# Swaps in a minibinder against a polar amino acid transport system substrate-binding protein

The target was a polar amino acid transport system substrate-binding protein from Pseudomonadota.

Target sequence: MKLKSFLAGAALLTIAATQPASAETLNVGSTPTGVPFTFLDVSTNSIQGMMVDLIQAAGKEAGFEVNVQPVDFASLIPSLTSGRIDIISAAMLITDTRKEVINFSDPVMPYGEGIVVAADDNTKISSSFEELAGEVIGVQQGTVYLENLQAAGGFGEVRVYDSLADILSEVNRGRIKAGMGDKPIMAYQLSQGNYPNAKFANYESQYVGSVGLGVRKEDTELLERLNTALSRLKEKGVIDELAAKWGLQ

Starting binder sequence: SIFDYIEELIRAGNFEETQKLLRKLLEKYSEYSSGYSDGEGSRVSEEYREARRELRELLRLYVEKRAEAEA

Predicted structure:
């Protein structure tokens, strides 16, 4: 006598395909006004620059993603210490005063001054500036360079300008003999091609610092991850490639 | 002032002209952490500091209005 039982019971509900956990996302503070290190790119409405590319590459090496947020420069350290951001990636020099409050990564790149002169001027300028005796040198108002040049003495005039662009324009026009300012910034502005009659002088920087990534003092594991990532990026030549991409060499 | 003019352009949705002017201002008034910019030991003139503040406010407004227009 018939009866076939067909049907194994339906399998229980399957459960969750376990998605891999997303990589952690860290909040990065970057200044929107620091061309070309970190700035608002107005055509894409996004923060871009050499230090944005760097922290994205470091995150890939270390296994985290980044959320880059615009943060005014004066707010970077308070935002870091309050926990609103986890990393500062901007044109921030490593200084002893800042180290009292936060930690820094290993140096990302050197940051010192340069001197610009007329494109046909091959004079080597020594640390005493004696080759500029009696000449006009341009410097940006309110800078440590202004104080240093005034203390050195011997110039015909230390002429004060509002911006590095004004200094470069004046050298390019032959209105002043030389101008001093931050070498990476002037390198970027010269790379734009707007000052064909100006170039860096043969001069070795005296007031050199380094740019670093900022982290909270208690975040020692994050600091180690960042330093390992930076070491790998340097070994691969990535930091040099980013500096060249952004006109910082 | 150029800052007032740019604000009017932003509020009118004229983003192409706004972008041209903001790029020029960003290059002129860029902030760096050397011994002469905002941060430790900054000594830029009050007029220059005020121009940077105005630029920062324009950038915030631009980001807001651009995002609204793209939504």

Every structure and every change in binding described here was predicted, not measured.

## R43→K

Benchmarked against the starting design, the R43→K mutant ranked about equally for predicted binding. In the binder's loop, R43 had formed a salt bridge with target E147 and rested on target G142, sharing a backbone hydrogen bond with it. Lysine kept the positive charge but only the packing, and binder Y48 lost its hydrogen bond to target D162. Those polar links therefore seemed dispensable. The starting design remained the running best.

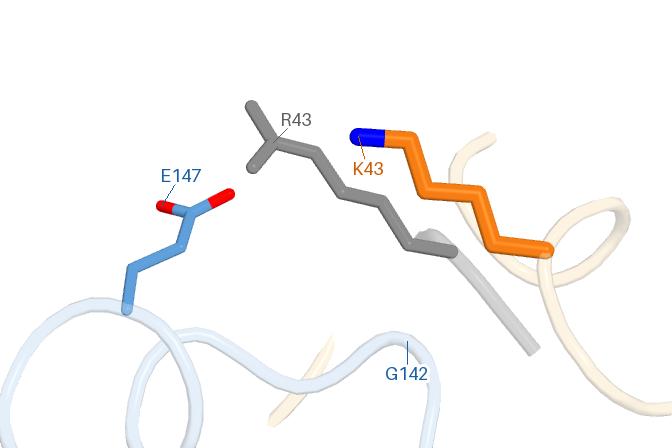
R43→K beside target G142 and E147, with the old side chain gray, the new one orange and target residues blue. These views use one predicted model apiece and draw its polar contacts as dashes; the discussion ignores those that don't recur across predictions.

## Y36→Q

Scoring Y36→Q suggested essentially unchanged binding, and the swap was not kept. The loop tyrosine had leaned on target Y145, whereas glutamine only brushed that residue and others nearby, including target L93 and Y111. An aromatic ring was apparently not essential here.

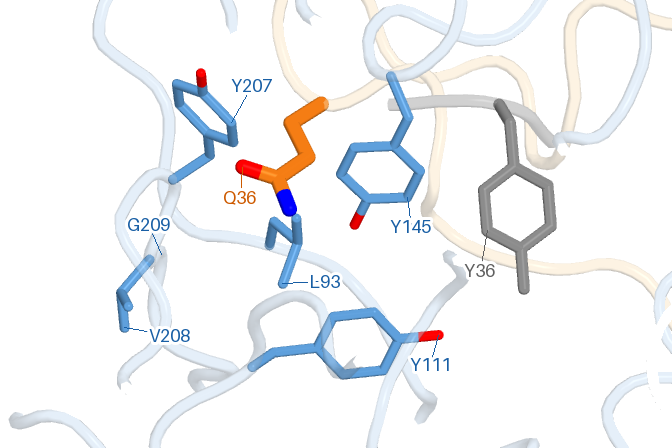
Y36→Q near target L93, Y111 and Y145, with the old binder laid onto the new pose.

## Y29→L, E31→N and Y48→H

In terms of predicted binding, combining Y29→L, E31→N and Y48→H was a step backward from the running best. Binder E31 had held target T33 through packing and a backbone hydrogen bond, while Y48, in helix 3, had engaged target D162 and S163. Loop residue Y29 had no regular partner. The mutant could not be placed reliably on the target, and no single swap could be blamed.

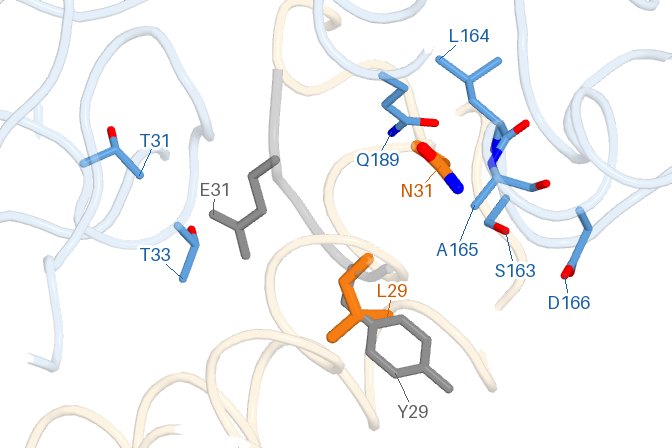
E31→N and Y29→L laid onto the earlier pose, near target residues including T31, T33 and L164.

## S33→L, E40→D and L59→W

Against the running best, the mutant carrying S33→L, E40→D and L59→W ranked lower for predicted binding. In the binder's loop, S33 had contacted target F73 and the backbone of A91, while E40 had no lasting contact. L59, in helix 3, had lain against target L40. Larger side chains at binder positions 33 and 59 may have crowded the interface, but the new pose was too uncertain to tell.

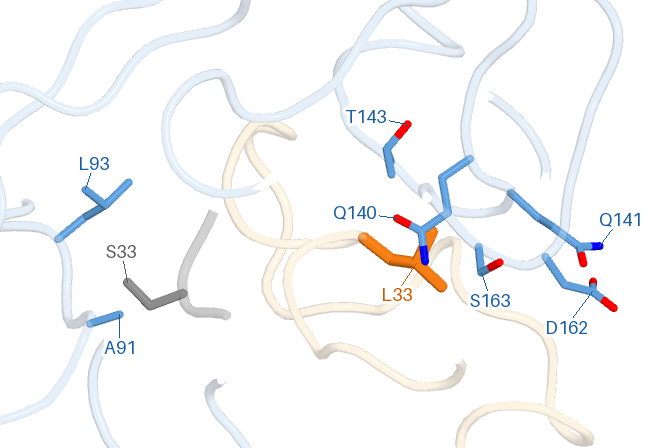
S33→L laid onto the earlier pose, near target residues including A91, L93 and Q140.

## R43→N

Scoring R43→N suggested better binding to the target. Asparagine gave up the salt bridge to target E147 and merely grazed target Q141 and G142. Elsewhere in the loop, binder Y32 gained packing against target A91, and binder S34 against target L93 and Y111. Since lysine had also lost the bridge without any benefit, the gain perhaps came from a shorter, neutral side chain letting the loop settle differently. This mutant became the running best.

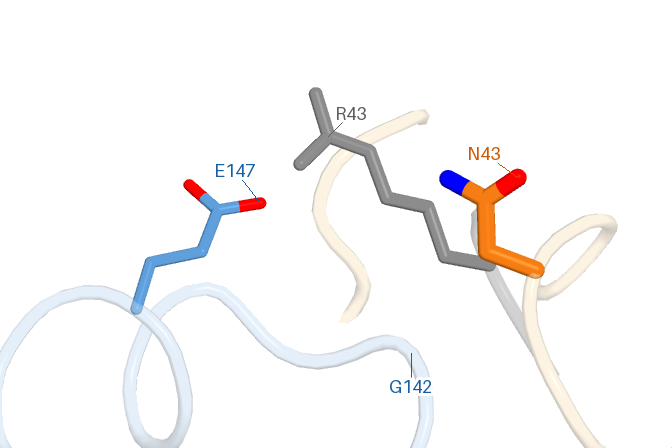
R43→N beside target G142 and E147.

## G39→K

For predicted binding, G39→K was a setback relative to the running best. The loop glycine's backbone had hydrogen-bonded to target R98, but lysine found no consistent partner. Binder E27 also lost its bond to target Y188, and binder Y32 left target F37 and A91. Glycine permits backbone shapes that other residues resist, and a positive charge may also have been unwelcome near an arginine.

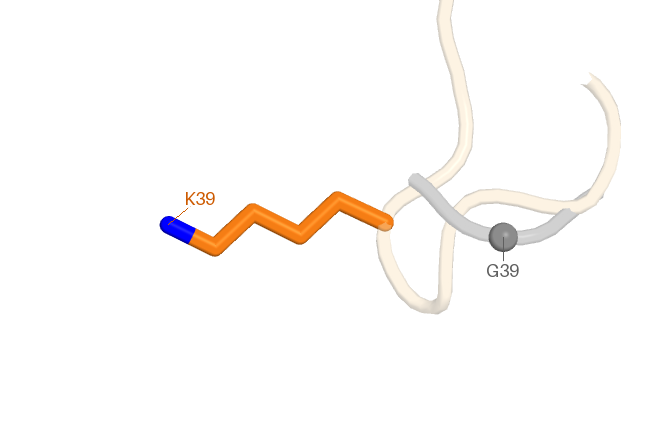
G39→K with the old binder laid onto the new pose and no target residue close enough to draw.

## E40→L, S45→N and R66→Y

Benchmarked against the running best, the mutant with E40→L, S45→N and R66→Y ranked far lower for predicted binding. By now, binder E40 lay against target F73 and A74, and binder S45 hydrogen-bonded to target D162. In helix 3, R66 bonded to the backbone of target V42 and S43. The swaps thus altered separate attachment points at once, and with no dependable pose their effects could not be untangled.

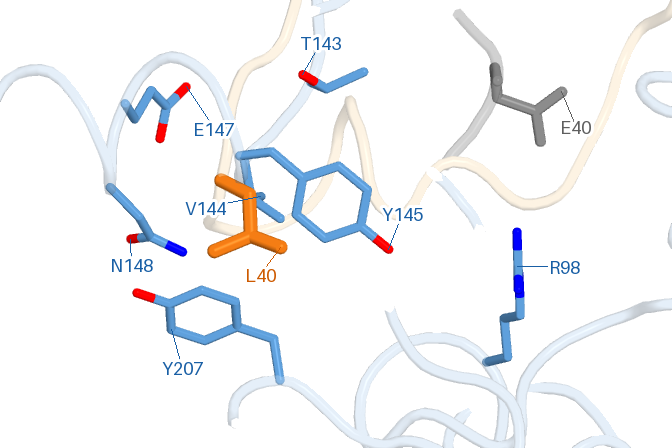
E40→L laid onto the earlier pose, near target residues including R98, V144 and Y145.

## Q19→T, S33→H and R60→N

Scoring Q19→T, S33→H and R60→N together suggested much poorer binding. Q19, in binder helix 2, had bonded to the backbone of target V42, and R60, in helix 3, had formed a salt bridge with target D72. Binder S33 had only skimmed target Q140, T143 and D182. The shorter replacements might have fallen short of their partners, or histidine might have been too bulky, but no trustworthy pose emerged to decide it.

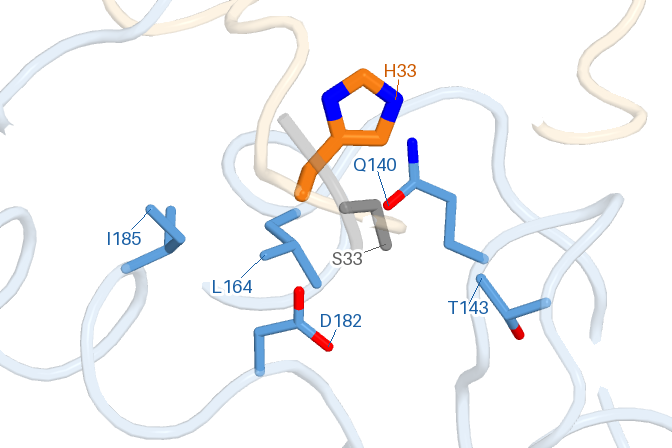
S33→H near target Q140, T143, L164, D182 and I185.

## Y36→F

In modelled binding, Y36→F was a step down from the running best. In this background, the tyrosine had hydrogen-bonded to target Q140 and nestled against target G142 and T143. Phenylalanine, lacking the hydroxyl, made no stable contact, and binder S34 lost its hold on target L93, Y111 and D182. A polar group here may have helped seat the loop. That would fit the tolerance of glutamine, although glutamine was tried before R43→N.

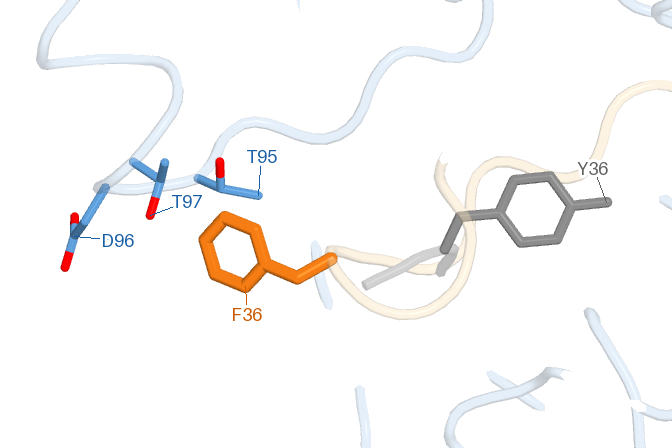
Y36→F near target T95, D96 and T97, with the old binder laid onto the new pose.

## V63→S

Compared with the running best, the V63→S mutant ranked higher for predicted binding. Valine, in helix 3, had touched target L40, whereas serine hydrogen-bonded to target N45 through both side chain and backbone. Binder L26 and Y32 gained contacts with target V35, and binder S30 with target T33, although some other loop contacts disappeared. A small hydroxyl plausibly suited the neighboring target amide better than a branched hydrocarbon did. The swap was carried forward with R43→N.

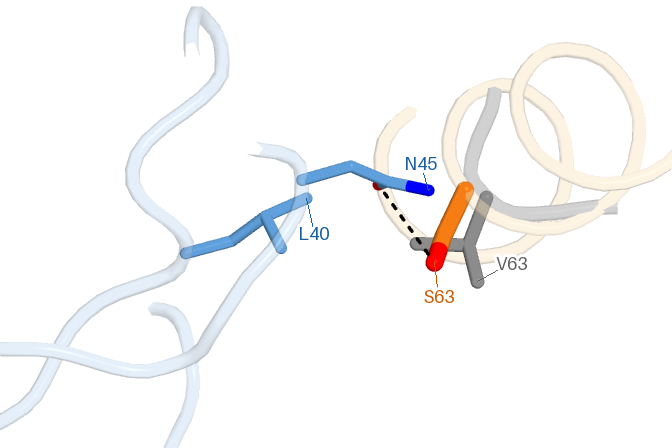
V63→S beside target L40 and N45.

## E27→L, S30→P and R56→L

Scoring E27→L, S30→P and R56→L together suggested stronger binding. In binder helix 2, L27 replaced a hydrogen bond to target Y188 with packing against it, and its backbone bonded to target Q189. In the loop, P30 gave up serine's bonds to the backbone of target T33 and V35 and sat against target I185. In helix 3, L56 lost the salt bridge to target D72 but still touched it, along with target P32 and T33.

Each swap traded polar bonds for nonpolar contact, and proline may also have stiffened the loop. None was tried alone, so the credit belonged to the set, and all three joined the running best.

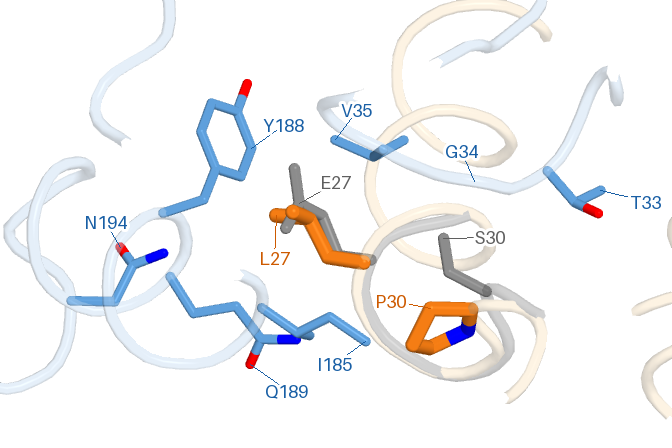
E27→L and S30→P near target residues including I185, Y188 and Q189.

## L26→F

In terms of expected binding, L26→F was a step backward from the running best. Leucine, in helix 2, had fitted against target T33 and V35. Phenylalanine kept both and reached target V42, but binder E31 lost its backbone bond to target T33, and binder Y32 and S33 lost packing against target T143 and Y111, respectively. The larger ring seemed to gain local contact at the loop's expense.

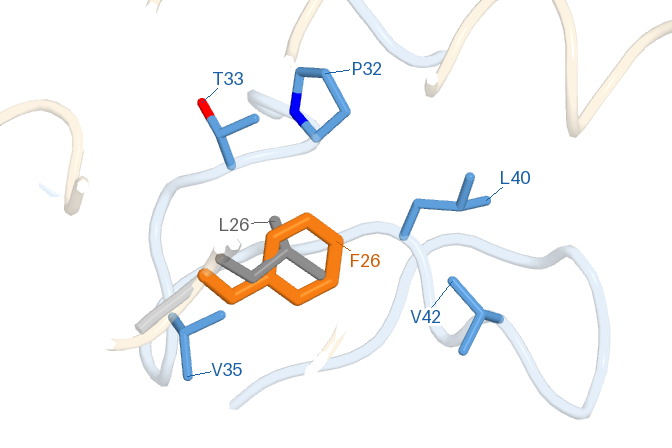
L26→F near target P32, T33, V35, L40 and V42.

## L59→K

Set against the running best, the L59→K mutant ranked far lower for predicted binding. This helix 3 leucine had covered target P32 and L40, both nonpolar. No reliable pose was found for the mutant, but the cost of burying a charge against that patch was a likely explanation.

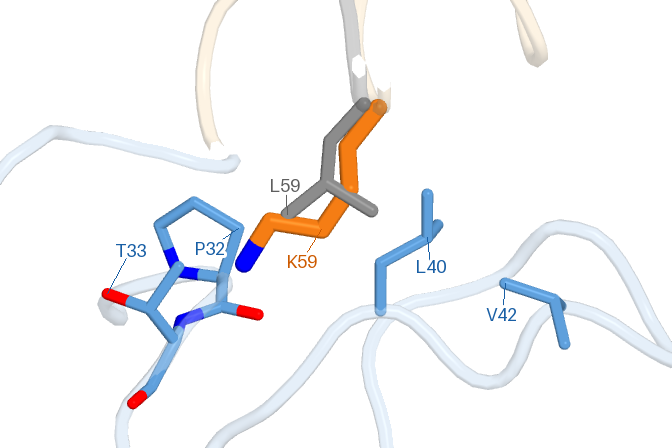
L59→K laid onto the earlier pose, near target P32, T33, L40 and V42.

## R60→F

Scoring R60→F suggested little change in binding. Binder R60 no longer had a steady partner, and phenylalanine found packing against target P32 and P70. The loop gained contacts with target Y111, V144 and Y145, while binder E31 lost its backbone bond to target T33 and binder L56 lost its packing there. Gains and losses may have cancelled, and the running best kept arginine.

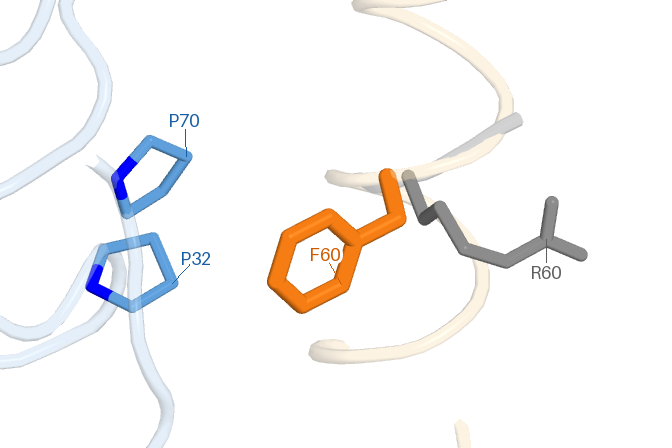
R60→F beside target P32 and P70.

## V44→M

For predicted binding, V44→M was neither a clear gain nor a clear loss. Valine and methionine alike made only glancing contact with target Q141 and G142, so extra length at this loop position appeared to offer nothing. Valine stayed.

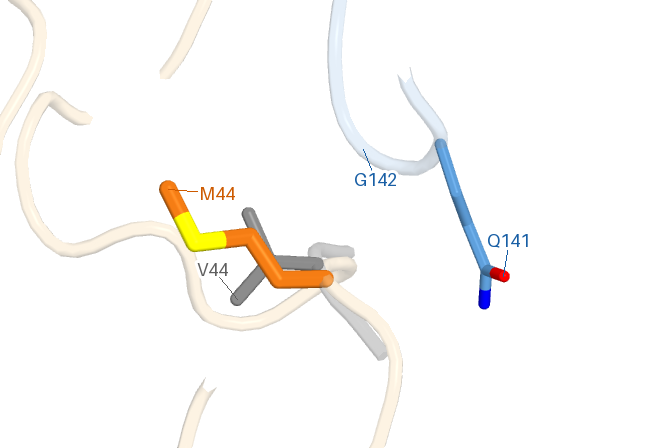
V44→M beside target Q141 and G142.

## The final design and what the target favored

The overall best design carried E27→L, S30→P, R43→N, R56→L and V63→S. It ranked far above the start for predicted binding, with a confidently modelled interface.

Final binder sequence: SIFDYIEELIRAGNFEETQKLLRKLLLKYPEYSSGYSDGEGSNVSEEYREARRELLELLRLYSEKRAEAEA

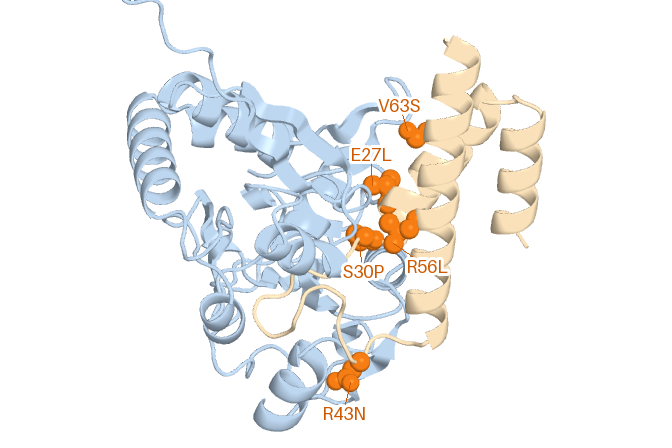
The whole final complex, with the target pale blue, the binder pale orange and side chains that differ from the start as orange spheres.

The predictions favored moderately sized nonpolar side chains over target P32, T33, V35 and L40, supplied by binder L26, L56 and L59. They also favored binder L27 and P30 against target Y188 and I185, though only as a set with L56. Around target V42, S43 and N45, the modelled interface used hydrogen-bonding side chains: binder Q19, Y62, R66 and the small S63, the only one of these tested alone.

In the binder's loop, the predictions preferred glycine at 39, short and neutral asparagine at 43, and a polar group at 36, while E31 anchored the loop to target T31 and T33. They disfavored lysine at binder 39 or 59 and phenylalanine at 26 or 36. Bulk at binder 33 was suspect, but appeared only alongside other swaps. Overall, they favored snug helix packing and a well-seated loop over preserving every salt bridge.